User: The target is GreA, a bacterial transcription elongation factor. The site spans strands, loops and nearby helices.

Target sequence: MPKDVILTPDGLAKLKSELEHLSTEKRREVAARIKEAREFGDISENAEYDDAKNEQAMLESKIAQLEEKLRAATVIDSRSVGTDVVGIGSSVQVADSQSGKSDTYVIVGSAEANPAERKLSNESPVGKALIGRKAGETATVQLPNGKQRELRITKIDIGLR

Starting minibinder: DPRELLYAIYSLIRKIFPSLEERYEAFKEIFEILKKLNPEEFDDDEKKYMFAIVEEDLLEEEEEEQ

This is the structural model for those sequences.
Amino acid sequence: MPKDVILTPDGLAKLKSELEHLSTEKRREVAARIKEAREFGDISENAEYDDAKNEQAMLESKIAQLEEKLRAATVIDSRSVGTDVVGIGSSVQVADSQSGKSDTYVIVGSAEANPAERKLSNESPVGKALIGRKAGETATVQLPNGKQRELRITKIDIGLR
Amino acid sequence: DPRELLYAIYSLIRKIFPSLEERYEAFKEIFEILKKLNPEEFDDDEKKYMFAIVEEDLLEEEEEEQ
């Protein structure tokens, strides 16, 4: 069950594009696969037909999930993203006290999260620790390995464009 | 334990793939397979744990930079 879904404008566009692709191109592919399977024999004993019907069910379930995410979506306007405190849509520059390195993260909702691109979910350890903090504050992050990291917020900018 | 399994899988992924991007893409694909096979054990809480593991690797990779 989807919860409240918070998206950037780019995230909304991506969700709509994926939904359109699944709803048109993939549906057509699966329907064709079912039609081909029906042409090869008795439907009741046709494993290829059973596989195609199973794929159809999974596709429709995925489409329903995406439709619900879109229905529940709240799109963050770049004009509502402030630079006073970290929020969804913020670009946050941090200094890691242990590594001594600085990095910049964009805080997004879980639907848009991609840690490899430094787009962190507001519900992840790092994103959650940064939400609500101001520049100059230090966030403590609890990691799966049991260690803690301290990230000092050095700058908050608007990450949405 | 699904979380112990995810952590163990990522440890293997780290040995196989040198870049964080490749590791994340592989881990994401594996998580989707696990979720498809056992959606009750790999729900949204385990997805958050998957993100946590990748964030741990992200922070460790920054320590290794010159």

Model: The binder meets this site mainly through its third helix. All structures and outcomes here are computed rather than measured. Each mutant is compared with the working design, the best so far.

User: Binder Y7, in helix 1, touches target P144, and L59, in helix 3, touches target L143 and R149. Is binding lost with Y7K+L59F?

Model: Yes, predicted binding declines. K7 has no steady contact, although F59 adds target Y105 and V126. Losing the ring against proline may hurt, but neither mutation is isolated.

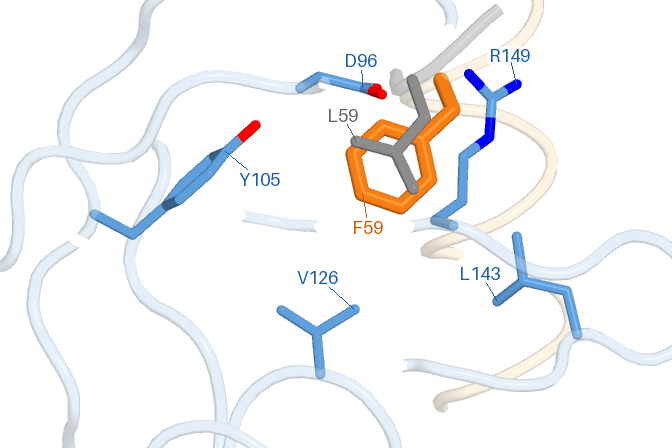
L59F near target Y105, V126, L143 and R149, with the old side chain gray, the new orange and target residues blue. In every panel, a dashed line is a polar contact in that particular model; a bond that most other predictions lack is treated as absent in the text.

User: In helix 3, F51 touches target A113 and P115, while E63 touches target S99 and salt-bridges R149. How does F51N+E63D affect recognition?

Model: Predicted recognition looks essentially the same, so neither is kept. N51 only grazes P115, but D63 retains the bridge, suggesting a shorter acid suffices.

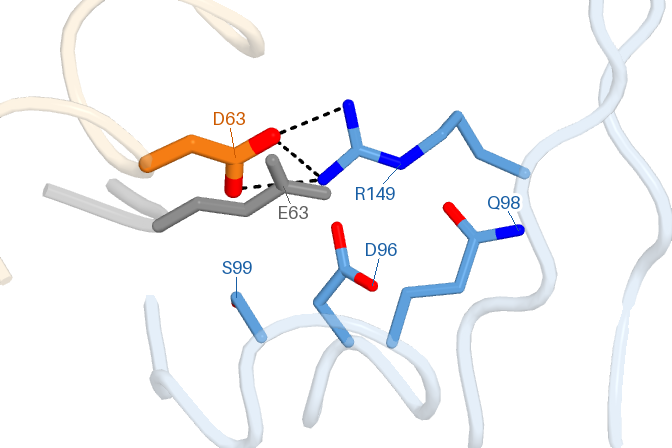
E63D beside target D96, S99 and R149.

User: Helix 3's A52 rests against target P125 and P144. Would A52G+E63D be a gain or a loss?

Model: A predicted gain, making this the working design. G52 merely brushes both prolines, and D63 still bridges to target R149. Removing the methyl may let the helix settle differently, though the contacts don't establish why.

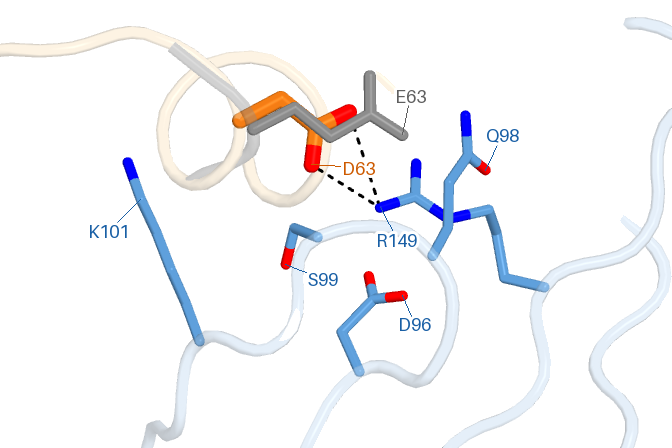
E63D with target D96, K101 and R149.

User: Helix 2's Y24 hydrogen-bonds to target A113's backbone and touches N114 and P115. Helix 3's V54 also meets that proline. What's the verdict on Y24K+V54F?

Model: Unfavourable, with far weaker predicted binding and no reliable placement. Losing tyrosine's contacts or crowding the proline could be responsible.

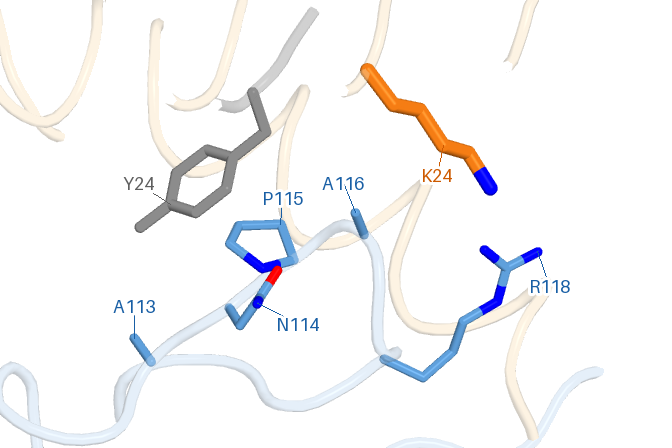
Y24K overlaid on the earlier pose, near target A113, N114 and P115.

User: In helix 3, D44 salt-bridges target K3, and K48 touches target E123. Is binding lost with D44R+K48A?

Model: No, predicted binding improves, and both carry forward. R44 touches K3 and salt-bridges E123, which A48 still contacts. Position 44 may be the better place for a positive charge facing that acid.

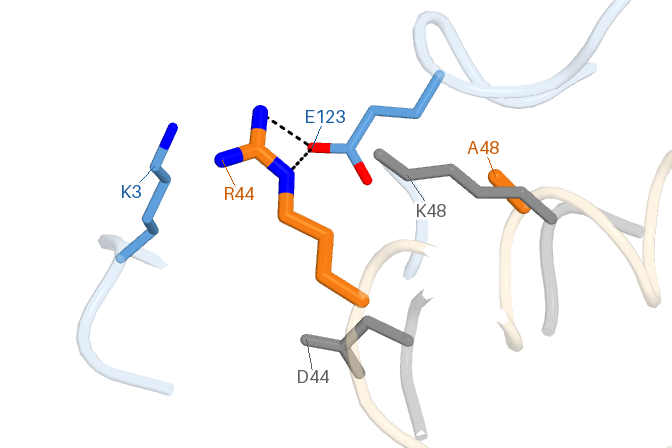
D44R+K48A beside target K3 and E123.

User: Binder Y7 touches target P144, while helix 3's E60 skims target N145 and R149. Could you explain the effect of Y7F+E60A?

Model: Modelled recognition is about the same, so the working design stands. F7 contacts P144 and N145, and A60 grazes R149. The hydroxyl and acid both seem dispensable.

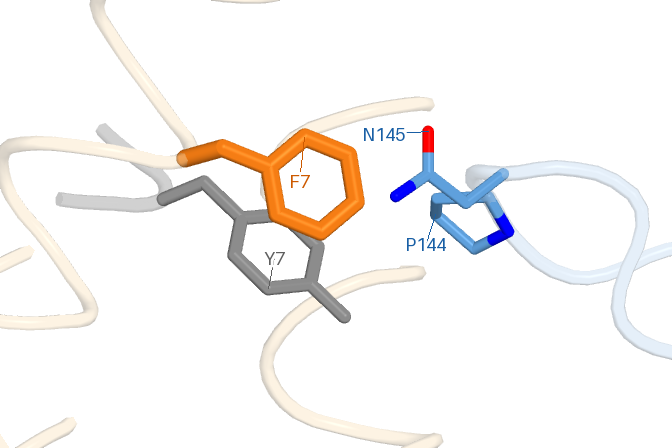
Y7F beside target P144 and N145.

User: Binder Y24 meets target A113, N114 and P115, and binder L59 meets target L143 and R149. Is Y24S+L59D a gain or a loss?

Model: A large predicted loss, leaving no trustworthy pose. Serine probably cannot replace the ring, and aspartate would put charge against a hydrophobic leucine. Either could hurt.

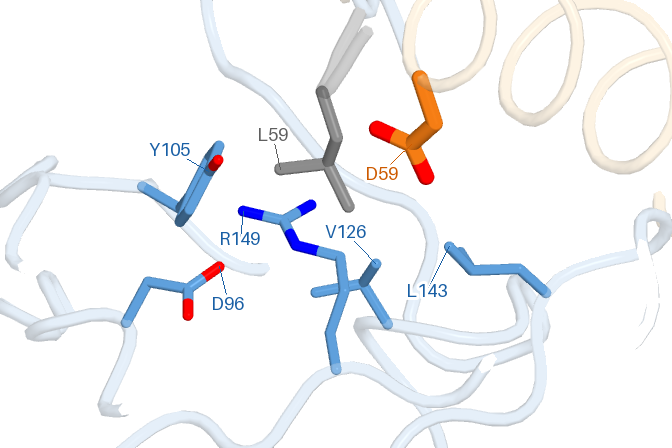
L59D near target V126, L143 and R149.

User: Binder R44 bridges to target E123, and F51 now nestles among target S110, A113, P115, S121 and S124. What's the verdict on R44Q+F51V?

Model: Unfavourable, with much weaker computed binding. Q44 makes no lasting contact, and V51 scarcely reaches P115 and S124. The lost salt bridge and reduced packing are both plausible causes.

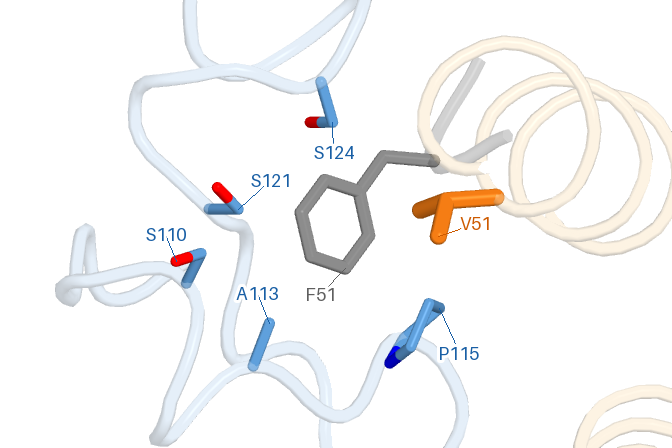
F51V among target S110, A113, P115, S121 and S124.

User: Helix 2's E32 hydrogen-bonds to target Q65, and helix 3's E56 to target N145. Is binding lost with E32R+E56M?

Model: No, it's predicted to be preserved, though neither is adopted. R32 loses steady contact, while M56 lies against target L143 and N145. Nonpolar packing may offset the missing hydrogen bonds.

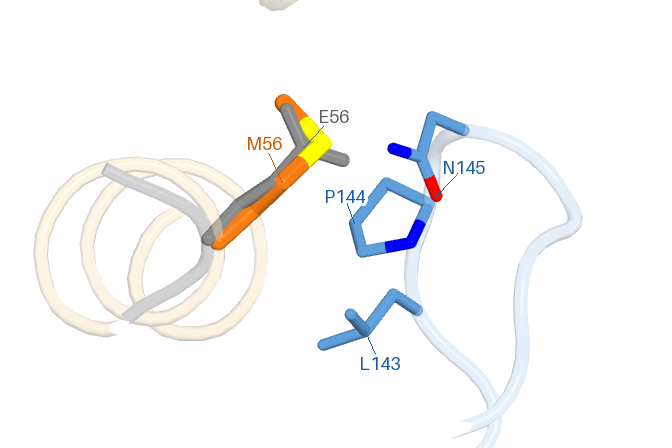
E56M beside target L143, P144 and N145.

User: Helix 3's E55 touches target L120 and V126, hydrogen-bonding to S124 and the V126 backbone. Binder F51 fills the patch around target P115. What does F51H+E55H do to recognition?

Model: Predicted recognition suffers badly, with no dependable pose. Histidine may reproduce neither glutamate's hydrogen bonding nor phenylalanine's hydrophobic packing.

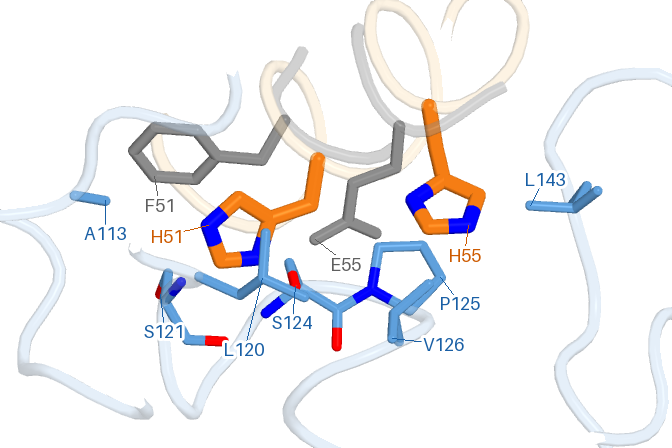
F51H+E55H overlaid on the earlier pose, near target A113, S124 and V126.

User: Binder A48 touches target E123, and E55 bonds to target S124 and V126. Would A48S+E55V be a gain or a loss?

Model: A large predicted loss, and the binder's placement becomes uncertain. Valine's side chain cannot accept hydrogen bonds, a likely cause, although A48S may contribute.

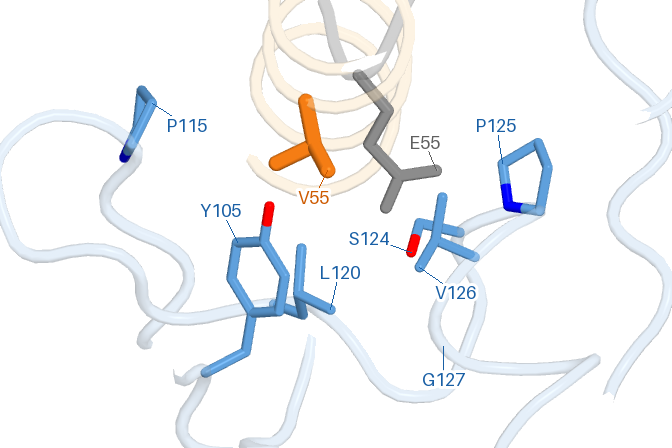
E55V near target L120, S124 and V126.

User: Binder F51 contacts the patch including target S110, A113 and P115, and helix 3's I53 touches target P144. What's the verdict on F51Y+I53M?

Model: Unfavourable, with weaker predicted binding. M53 retains P144, but Y51 touches only target S121 and S124, and binder R44 and A48 stop packing against target E123. The added hydroxyl may displace the ring, though methionine could also shift the helix.

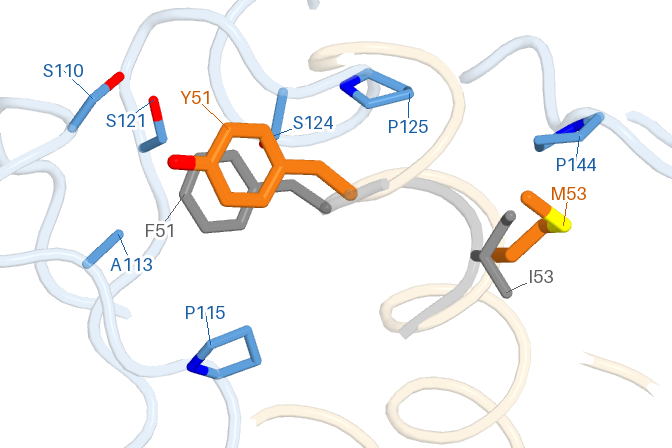
F51Y+I53M with target P115, S121, S124 and P144.

User: Binder Y24 hydrogen-bonds to target A113, and E55 to target S124 and V126. Is binding lost with Y24F+E55W?

Model: Yes, predicted binding declines sharply. F24 keeps its packing, and W55 hydrogen-bonds to target Y105 while touching L120, V126, V141, L143 and L151. The original hydrogen bonds disappear at both positions, and extra hydrophobic contact apparently cannot compensate.

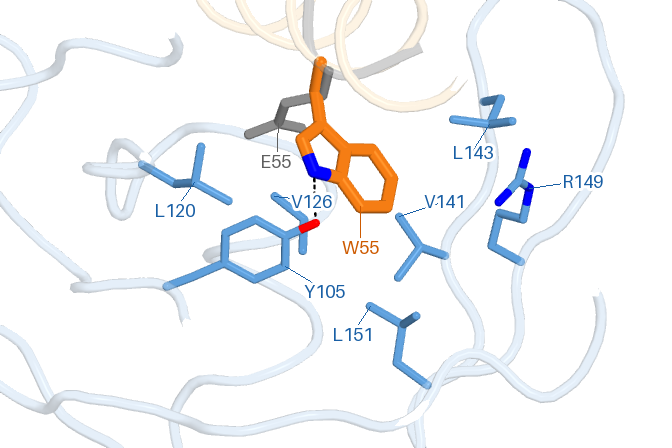
E55W among target Y105, L120, V126, V141, L143 and L151.

User: In helix 2, E21 sits near the like-charged target E117, and K35 has no regular partner. How does E21D+K35R affect recognition?

Model: It looks essentially unchanged in the prediction, so the working design stays. D21 brushes target A116, and R35 remains unengaged, as seems reasonable for conservative, peripheral changes.

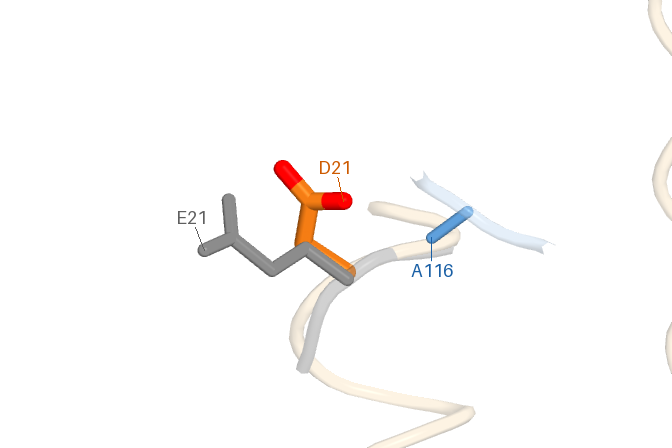
E21D beside target A116.

User: Binder loop residue F17 has no steady contact. Helix 3's E62 salt-bridges target R118, lies near D103 and makes a backbone hydrogen bond to K101. Is F17Y+E62K a gain or a loss?

Model: A predicted gain, and both join the working design. Y17 remains unengaged. K62 keeps the backbone bond and rests against D103, although it now neighbours the like-charged R118. Relieving repulsion with D103 may outweigh the lost bridge, but F17Y could also contribute.

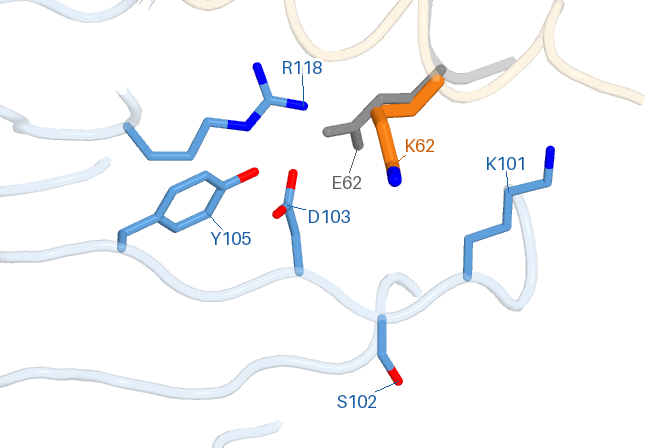
E62K near target K101, D103 and R118.

User: Binder E21 remains near target E117, and L59 against target L143 and R149. What's the verdict on E21Q+L59F?

Model: Neutral. Predicted binding is about unchanged, and neither is kept. Q21 hydrogen-bonds to target N114 and touches A116, while F59 adds target V126 and L151. Binder A48 and F51 lose their packing against target E123 and P115 respectively, perhaps cancelling those additions.

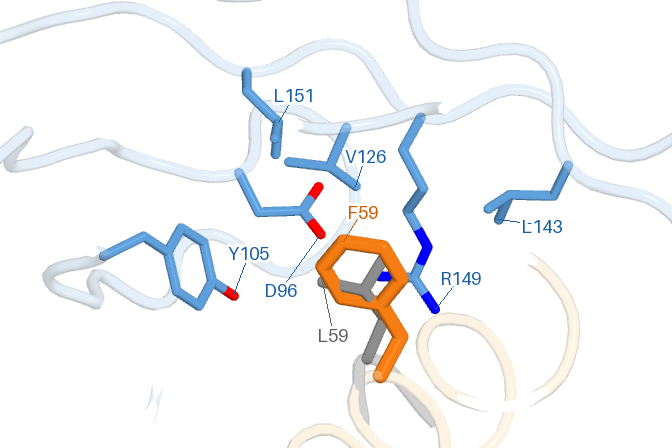
L59F among target V126, L143, R149 and L151.

User: Which design comes out best, and what does this target want?

Model: The best carries F17Y+D44R+K48A+A52G+E62K+E63D. It is predicted to bind far better than the start, with a confidently modelled interface.

Its sequence: DPRELLYAIYSLIRKIYPSLEERYEAFKEIFEILKKLNPEEFDRDEKAYMFGIVEEDLLEEKDEEQ

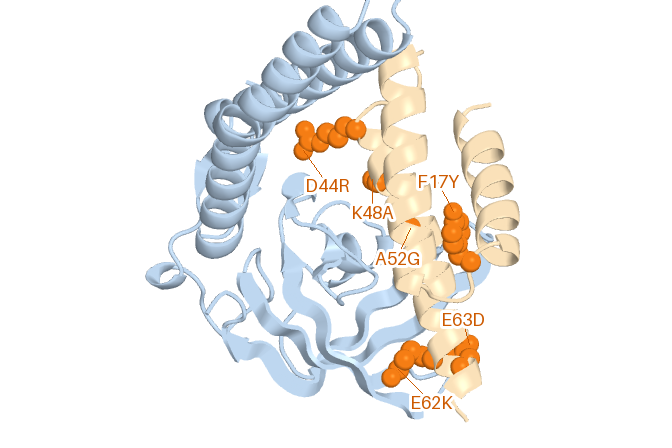
The final complex, with the target pale blue, the binder pale orange and side chains differing from the start as orange spheres.

The predictions favour an interface carried by binder helix 3, with glutamate at 55 hydrogen-bonding to target S124 and the V126 backbone. Around it, binder F51, V54 and helix 2's Y24 cover target P115, while a hydrophobic residue at 59 meets target L143. They also favour arginine at 44 with alanine at 48 facing target E123, glycine at 52, lysine at 62 beside target D103, and an acid at 63 for target R149.

They argue against replacing binder E55, putting lysine or serine at 24, or placing aspartate at 59. Position 51 tolerates asparagine in the starting background, but every mutant replacing F51 after it packs more broadly fares worse. Because mutations come in pairs, these individual preferences remain inferences.